Replacements in an antibody Fv directed at a mycobacterial DUF3060 protein

The target is a DUF3060 domain-containing protein from Mycolicibacterium.

Target sequence: MVAGLLTVPLAVGAPHAAAVNDDTHIVGTGVTQTLDCHGGTLFVNGSGNNITAFGTCWAVTVQGSSNTVIADTIINDVTAYGFNQTVIFHNGDPALIDVGHQLGLGNRLNKIP

Starting Fv, with the heavy (H:) and light (L:) chains each numbered sequentially: VH: QVQLQESGAEVMKPGASVKISCKATGYTVSDYFMEWVKQRPGHGLEWIGEIYIPNGFIYYNEKFKGKATFTADTSSNTAYMQLSSLTSEDSAVYYCAREDLAIDYWGQGTTLTVSS VL: DIELTQSPATLSVTPGDSVSLSCRASQSIGNNLHWYQQKSHESPRLLIKYADLLESGIPSRFSGSGSGTDFTLSINSVETEDFGMYFCQQSYYGPLTFGGGTKLEIK

In silico complex, binder last:
Amino acid sequence: MVAGLLTVPLAVGAPHAAAVNDDTHIVGTGVTQTLDCHGGTLFVNGSGNNITAFGTCWAVTVQGSSNTVIADTIINDVTAYGFNQTVIFHNGDPALIDVGHQLGLGNRLNKIP
Amino acid sequence: QVQLQESGAEVMKPGASVKISCKATGYTVSDYFMEWVKQRPGHGLEWIGEIYIPNGFIYYNEKFKGKATFTADTSSNTAYMQLSSLTSEDSAVYYCAREDLAIDYWGQGTTLTVSS
Amino acid sequence: DIELTQSPATLSVTPGDSVSLSCRASQSIGNNLHWYQQKSHESPRLLIKYADLLESGIPSRFSGSGSGTDFTLSINSVETEDFGMYFCQQSYYGPLTFGGGTKLEIK
Repeated sequence: MVAGLLTVPLAVGAPHAAAVNDDTHIVGTGVTQTLDCHGGTLFVNGSGNNITAFGTCWAVTVQGSSNTVIADTIINDVTAYGFNQTVIFHNGDPALIDVGHQLGLGNRLNKIP
Repeated sequence: QVQLQESGAEVMKPGASVKISCKATGYTVSDYFMEWVKQRPGHGLEWIGEIYIPNGFIYYNEKFKGKATFTADTSSNTAYMQLSSLTSEDSAVYYCAREDLAIDYWGQGTTLTVSS
Repeated sequence: DIELTQSPATLSVTPGDSVSLSCRASQSIGNNLHWYQQKSHESPRLLIKYADLLESGIPSRFSGSGSGTDFTLSINSVETEDFGMYFCQQSYYGPLTFGGGTKLEIK
């Protein structure tokens, strides 16, 4: 057994974390997608997109109108620009930042454990 | 013109199940969250849970887990709530309601009476 | 769960009076507070969303204010059609919860 083969079991977590911690960007109109954030930030830009994010997201940022994100775990923050956005999550205690609130530009940002 | 039309009043025996329908007209049921709410005299309004069809999202208030089941039929533009193992505590008026950031349209309510 | 406490439980007034109804949340909910009217034997009706935004078709004598934990529904010059129950509701943190209601009744 080469020393590299001996380290393969120890690298199972490390290569995954390094390779998949990049942010995820959804740009579109009416996109329906299920994804894993892999510990990164989910960005959703557009209108009428419906995203289901399993696993752990560092953060979720939505911009545009009428986007819906249903996430499992969000760690740091949920930030909404624009209006008619919905972000629901089950776990975590992120800061909830509704930038688009004024003049009827409401967004739904809530934890439903 | 948005409307939510619920099925008619029901009188049921304990232990039975009932399925309340909520037909949407004037909009597509899959475009919005659908809320279900229970109202009893002396207990006010209680949120049962919600369904959002595009994501397959269904969430039940813990109080109603095992009691309520949400389904929908997009071809008939109709949402459903089934209540199982009925008891007298289930006697109430039940509303379906559309959520568009706030609950902006309510069904007319379905009166359920559970009696021996 | 976020508890919403409405006061007073009953408010007796004469048509033409101006009134304020209170809703207090057990923790900060930002502006995620909505107001509903329910008349006897009717479904609730949305009046105010996001604390202060008047719903389309609701008379301008209704207004809302507040943020954080303290919210107020105001009715300027109460009309006979305004008597009934008023509920606040929060959508900030699940489960969604309603206040216990304020009954507005004729004096």

Every structure and every statement about binding here comes from computation rather than experiment.

The first step, H:F57G + L:N31D, is strongly disfavored by the calculation. In the starting design, H:F57 in CDR-H2 lies against target I70, I88 and H90, while L:N31 in CDR-L1 hydrogen-bonds to target H101. The variant cannot be placed reliably on the target. Stripping an aromatic ring from a largely hydrophobic patch is a plausible cause, but the new charge may also contribute. The start remains the working design.

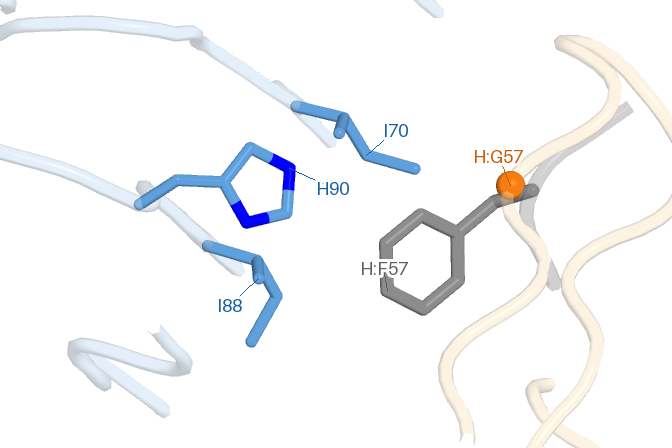
H:F57G beside target I70, I88 and H90, with the old side chain gray, the new one orange and target residues blue. Dashes in these pictures mark polar contacts in a single prediction; the description keeps to bonds found in a majority of the models.

With H:N55S, predicted affinity is much lower. The CDR-H2 asparagine hydrogen-bonds to target T52 and the backbone of I51, and rests against I70. Serine is shorter and may be unable to reach these partners, although the modelled complex is too uncertain to show this. The asparagine stays.

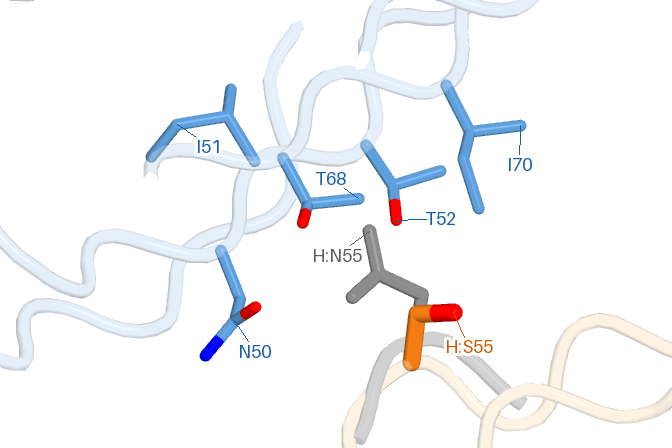
H:N55S with target N50, I51, T52, T68 and I70.

L:N31M leaves predicted affinity about the same. Methionine gives up the hydrogen bond to target H101, a helix residue, but still lies against it. Nonpolar contact with the histidine ring apparently serves about as well as the polar one. The working design is unchanged.

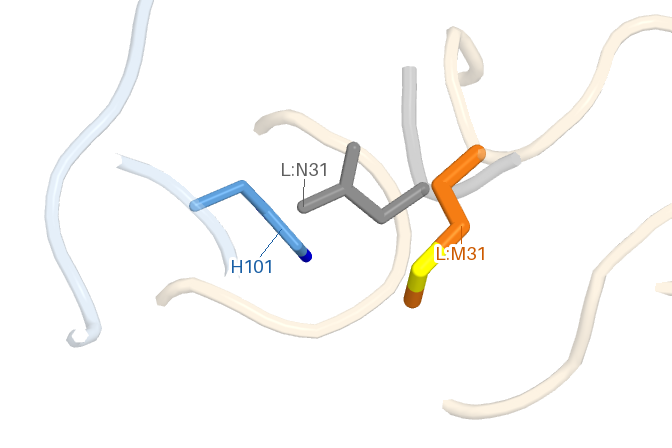
L:N31M next to target H101.

L:L96W is predicted to improve binding. This CDR-L3 leucine only grazes target R108 and N110, whereas tryptophan settles against target N110 and I112. The larger ring probably fills space that leucine leaves open. Elsewhere, H:L101 loses contact with target N84, and L:Y92 with target L96. The tryptophan enters the working design.

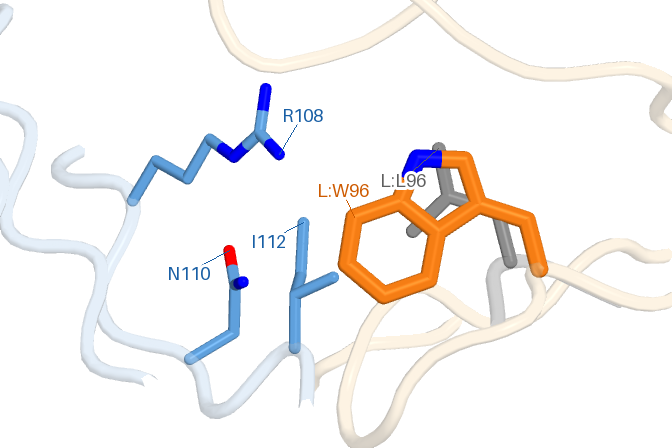
L:L96W among target R108, N110 and I112.

L:Y93E comes out ahead in the prediction. Tyrosine and glutamate at this CDR-L3 position both lie against target K111 and P113, so the contacts alone do not explain the gain. A negative charge near the lysine may help, though no salt bridge is modelled. The glutamate is carried forward.

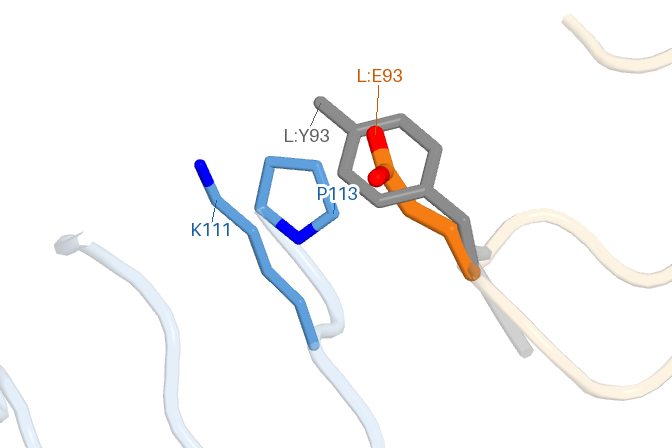
L:Y93E alongside target K111 and P113.

H:N55S, now made with L:W96 and L:E93 present, is disfavored by the calculation. Serine makes only marginal contact with target T52 and I70, and the hydrogen bonds to T52 and the I51 backbone disappear. H:P54 also parts from target N50, while H:F57 gains target I112. In this background, the new contact seems not to repay the loosening of the loop. The replacement is dropped.

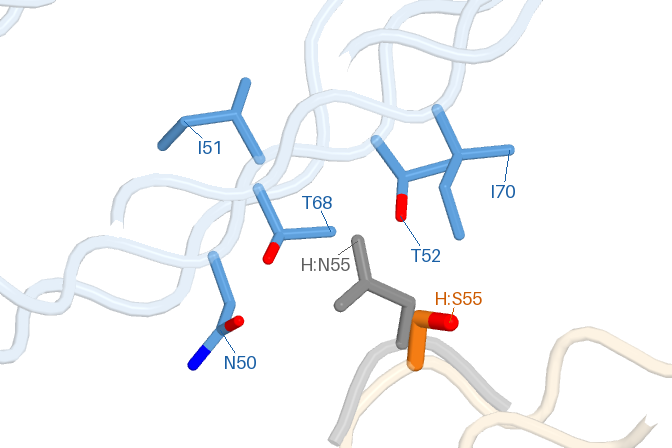
H:N55S and target residues N50, I51, T52, T68 and I70.

The pair H:P54K + H:D100N falls far behind in the prediction. Locally, little changes: lysine in CDR-H2 touches target N50 as proline does, and asparagine in CDR-H3 is as peripheral to target N84 as aspartate. However, H:Y52 loses its hydrogen bonds to target N50 and T68, and H:F33 leaves T68. These losses may outweigh the contacts gained by H:F57 with target H90 and by H:E99 with target R108. Neither replacement is kept.

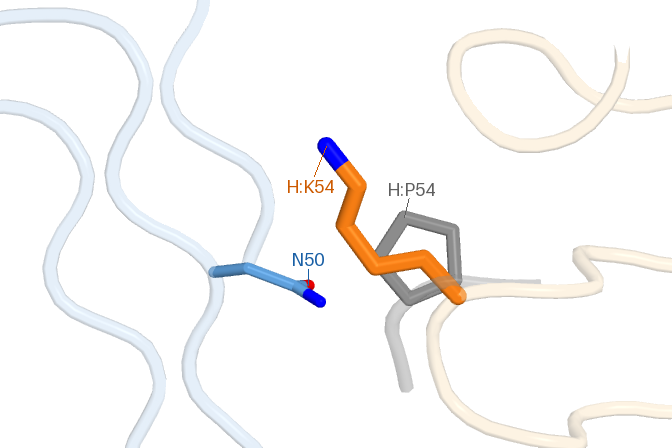
H:P54K beside target N50.

For H:P54K alone, predicted affinity is lower. Lysine still meets target N50, and H:F57 gains target I112, but H:N55 loses its hydrogen bonds and H:F33 again leaves target T68. Proline restricts the backbone, so its role may be to hold CDR-H2 in a shape that positions its neighbors. The loss is smaller than for the preceding pair, suggesting that H:D100N adds to the penalty there. Proline is retained.

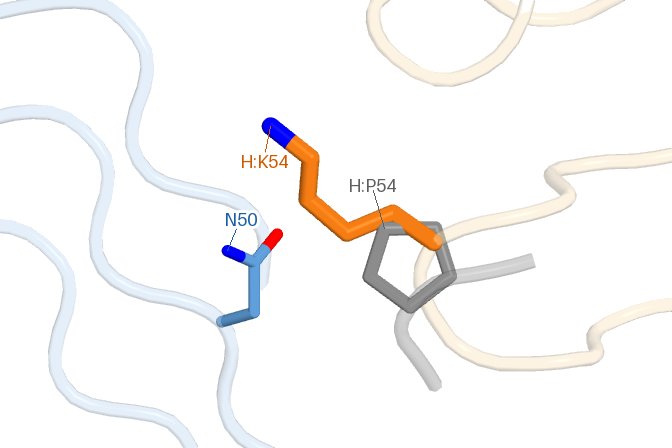
H:P54K with target N50.

H:L101T makes no appreciable difference to predicted binding. The CDR-H3 leucine contacts target G106 and N107, and threonine adds N84 and R108, a polar setting compatible with its hydroxyl. L:Y50, L:D52 and L:L53 also gain contacts with target G106, H101 and G104, respectively, but H:F57 loses target I88. The gains and the loss may cancel, and the working design keeps leucine.

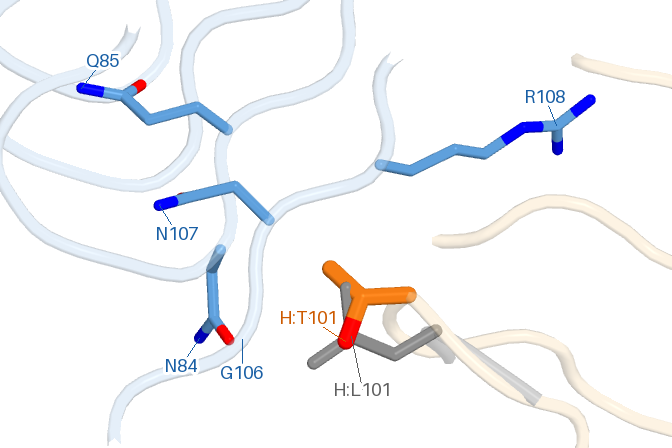
H:L101T amid target N84, Q85, G106, N107 and R108.

L:G94Q is predicted to impair binding severely. The CDR-L3 glycine forms a backbone-to-backbone hydrogen bond with K111, in a strand of the target. With glutamine, no dependable binding arrangement emerges. Such close approach of main chains may leave no room for a side chain, or may need backbone angles that glycine adopts most easily. Glycine stays.

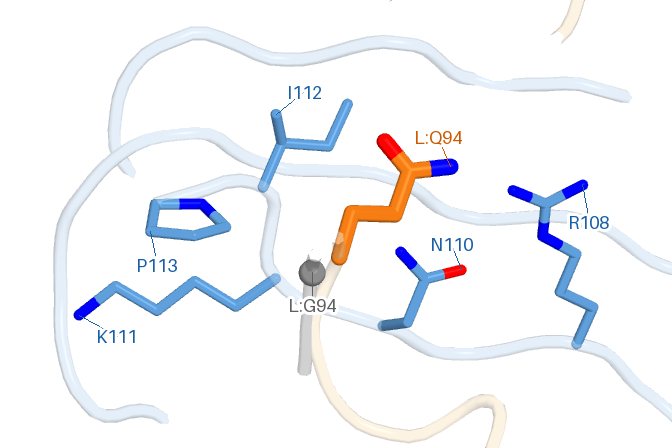
L:G94Q near target R108, N110, K111, I112 and P113.

Combining H:P54K + H:N55S gives a design that comes out behind in the prediction. Lysine now only brushes target N50, and serine, with faint contacts to target N50 and I70, lacks the hydrogen bonds of asparagine. H:Y52 loses its hydrogen bond to target N50, and H:F33 its contact with target T68. Each replacement is disfavored singly in this background, and neither rescues the other, so the pair is discarded.

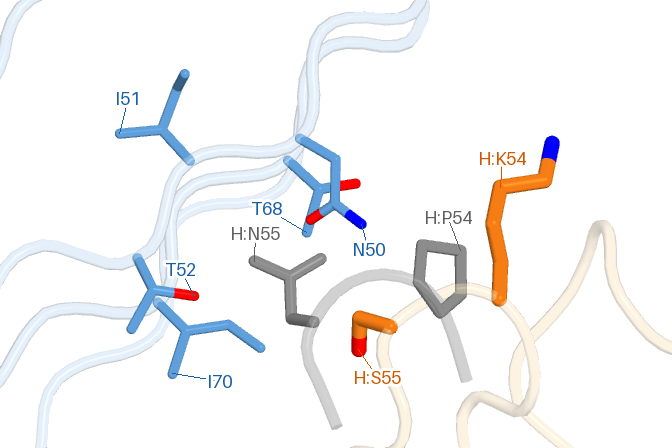
H:P54K + H:N55S with target N50, I51, T52, T68 and I70.

The calculation disfavors L:Y50E + L:S91H. In CDR-L2, L:Y50 hydrogen-bonds to the backbone of target N107. Glutamate bonds to target H101 instead, but brings its negative charge close to target D98. In CDR-L3, where serine scarcely reaches target N110, histidine lies against target R108 and makes a backbone hydrogen bond to N110. Charge repulsion and the lost N107 bond could outweigh these gains, though the two replacements cannot be judged separately. Neither is adopted.

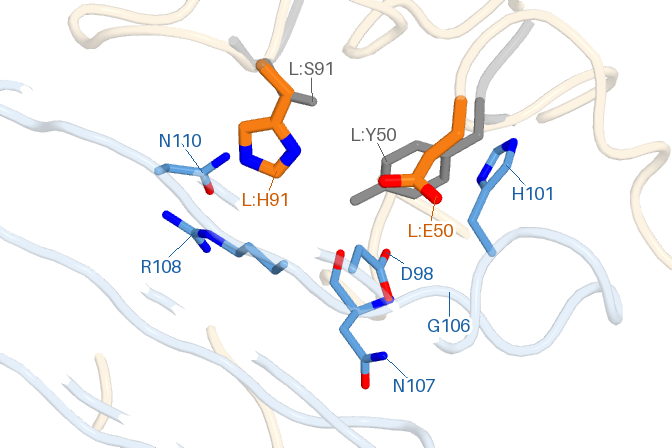
L:Y50E + L:S91H with target D98, H101, G106, N107, R108 and N110.

With H:D100N + H:L101T, predicted affinity is higher. Position H:100 remains at the fringe of target N84, while threonine contacts target N84, N107 and R108. L:Y50 gains contact with target G106 and N107, and H:Y52 with target N50, although H:F57 loses target I88. Since threonine alone is neutral and H:D100N brings no benefit beside H:P54K, the gain seems to depend on the combination, perhaps through the way CDR-H3 settles. Both join the working design.

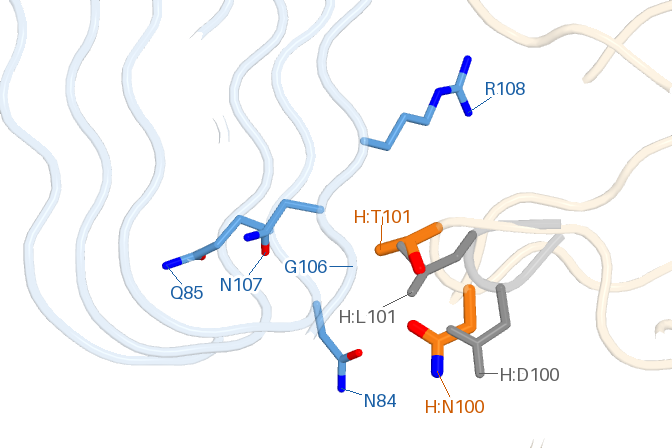
H:D100N + H:L101T with target N84, Q85, G106, N107 and R108.

H:Y59F + H:N100G is predicted to impair binding. Phenylalanine preserves the contact of this CDR-H2 tyrosine with target I112. At H:100, a slight contact with target N84 gives way to equally slight ones with target T86 and R108. These changes do not explain the result, although a missing hydroxyl or a more flexible CDR-H3 could matter. The working design stands.

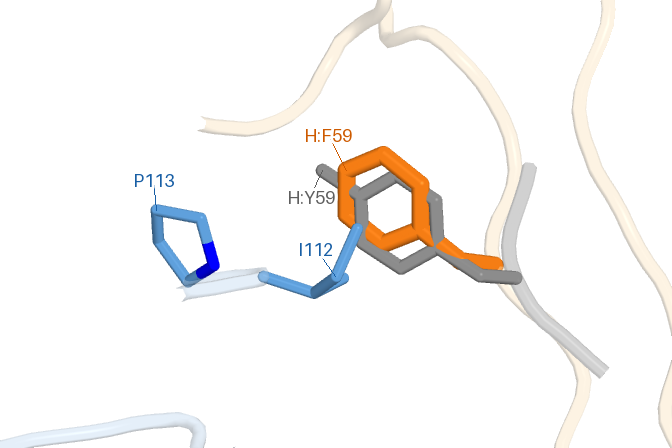
H:Y59F next to target I112 and P113.

H:Y52I + L:Y50E is heavily disfavored by the calculation. H:Y52 in CDR-H2 both rests against and hydrogen-bonds to target N50 and T68. Isoleucine has no polar group and only skims target I70 and I88, while neighboring H:P54 loses its contact and H:N55 its hydrogen bonds. Glutamate at L:50 again exchanges the target G106 and N107 region for H101, close to the like charge of D98. The variant disturbs two separate patches, so either replacement could carry much of the cost. Both tyrosines are retained.

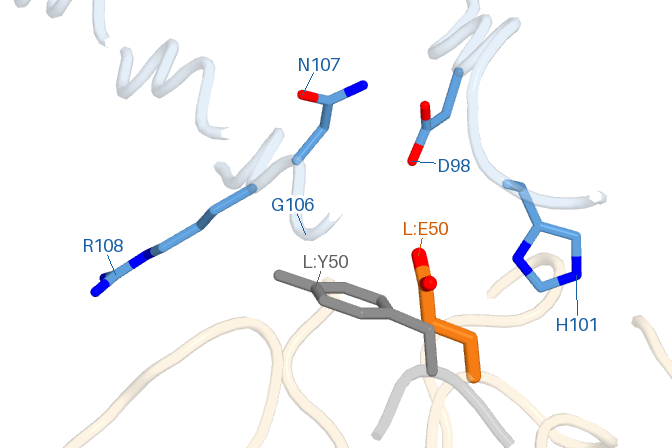
L:Y50E with target D98, H101, G106, N107 and R108.

H:N55S + L:N31M comes out ahead in the prediction. Serine again forfeits the hydrogen bonds to target I51 and T52, and H:P54 leaves target N50. Methionine, however, lies against target H101, which L:N31 by now hardly reaches. H:F57 also gains target I112, and L:Y92 regains target L96. Neither replacement helps alone in earlier backgrounds, so the benefit may arise from the pairing or from the altered CDR-H3. The H:N55 hydrogen bonds are evidently dispensable in this setting, and both replacements are carried forward.

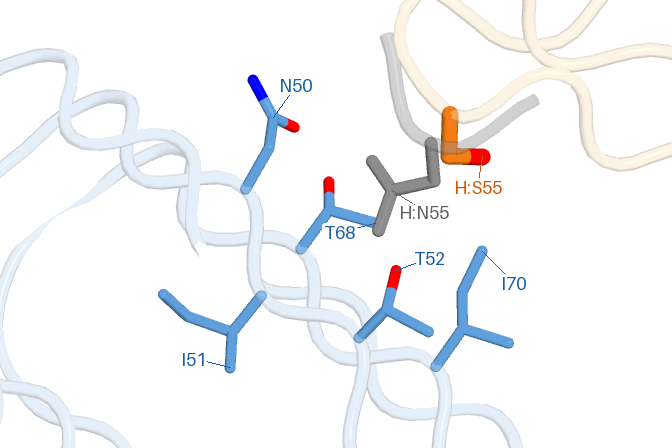
H:N55S shown with target N50, I51, T52, T68 and I70.

Predicted affinity is far lower for H:F57V + L:L53H. Phenylalanine spans target I70, I88 and I112, whereas valine reaches only I70. In CDR-L2, histidine keeps the contacts of leucine with target H101 and G104 but loses L105. H:Y59 takes up target I88 and H90, yet H:F33 leaves target T68 and T86, and the salt bridge from H:E99 to target R108 breaks. As in the first step, a large loss accompanies a smaller residue at H:57, though its share is not isolated. The pair is rejected.

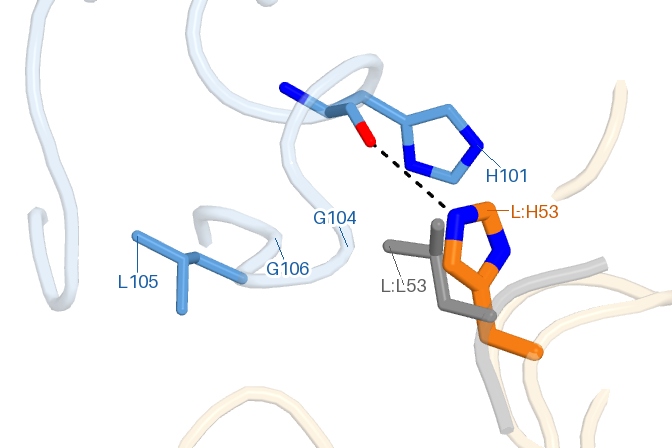
L:L53H beside target H101, G104, L105 and G106.

L:W96Q comes out behind in the prediction. In the working design, tryptophan now lies against target R108, which glutamine only just reaches. A new contact from H:E99 to R108 and a backbone hydrogen bond from L:S91 to target N110 do not make up the difference. With leucine also less favored, this position seems to prefer a broad aromatic ring, which can lie along an arginine side chain. Tryptophan stays.

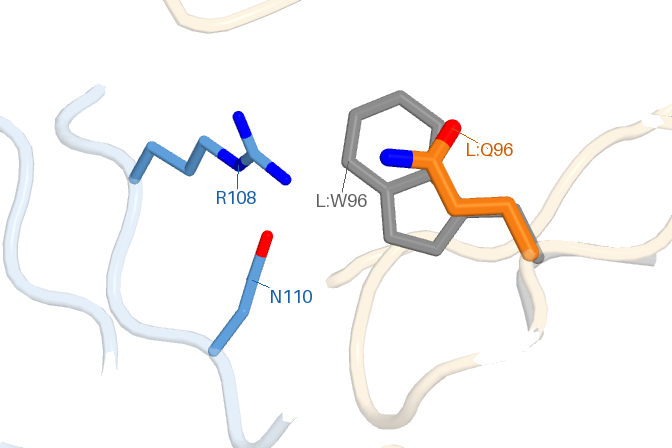
L:W96Q with target R108 and N110.

The best design overall carries H:N55S + H:D100N + H:L101T + L:N31M + L:Y93E + L:L96W. Its predicted binding is far better than that of the start, and its interface is modelled with confidence.

Final sequence: VH: QVQLQESGAEVMKPGASVKISCKATGYTVSDYFMEWVKQRPGHGLEWIGEIYIPSGFIYYNEKFKGKATFTADTSSNTAYMQLSSLTSEDSAVYYCARENTAIDYWGQGTTLTVSS VL: DIELTQSPATLSVTPGDSVSLSCRASQSIGMNLHWYQQKSHESPRLLIKYADLLESGIPSRFSGSGSGTDFTLSINSVETEDFGMYFCQQSYEGPWTFGGGTKLEIK

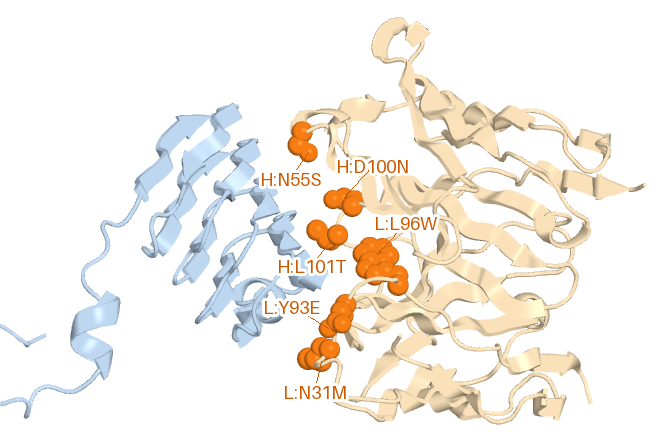
The final complex, with the target pale blue, the binder pale orange and the side chains that differ from the start as orange spheres.

On this target, the predictions favor aromatic residues over the exposed strands. H:F33 covers target T68, T86 and I88, H:F57 covers I70, I88 and I112, and H:Y59 adds to the contact with I112. H:Y52 supplies both a ring and hydrogen bonds to target N50 and T68, probably supported by proline at H:54. Target R108 is met by acidic side chains, with salt bridges from H:E50 and H:E99, and by tryptophan at L:96. Around target K111, the favored arrangement is backbone pairing through L:Y92 and L:G94, with glutamate at L:93.

The target loop around G106 and N107 takes backbone hydrogen bonds from H:T101 and L:Y50, with threonine favored only alongside H:N100. Target H101 accepts nonpolar contact from L:M31 and L:L53 and a hydrogen bond from L:D52. Serine at H:55 is favored only together with L:M31 in the later background, so it is not a general recommendation.

The predictions argue directly against lysine at H:54, glutamine in place of L:G94 and smaller side chains at L:96. On the weaker evidence of paired replacements, they also argue against shrinking H:F57, removing the tyrosine at H:52, and placing an acid at L:50, close to target D98.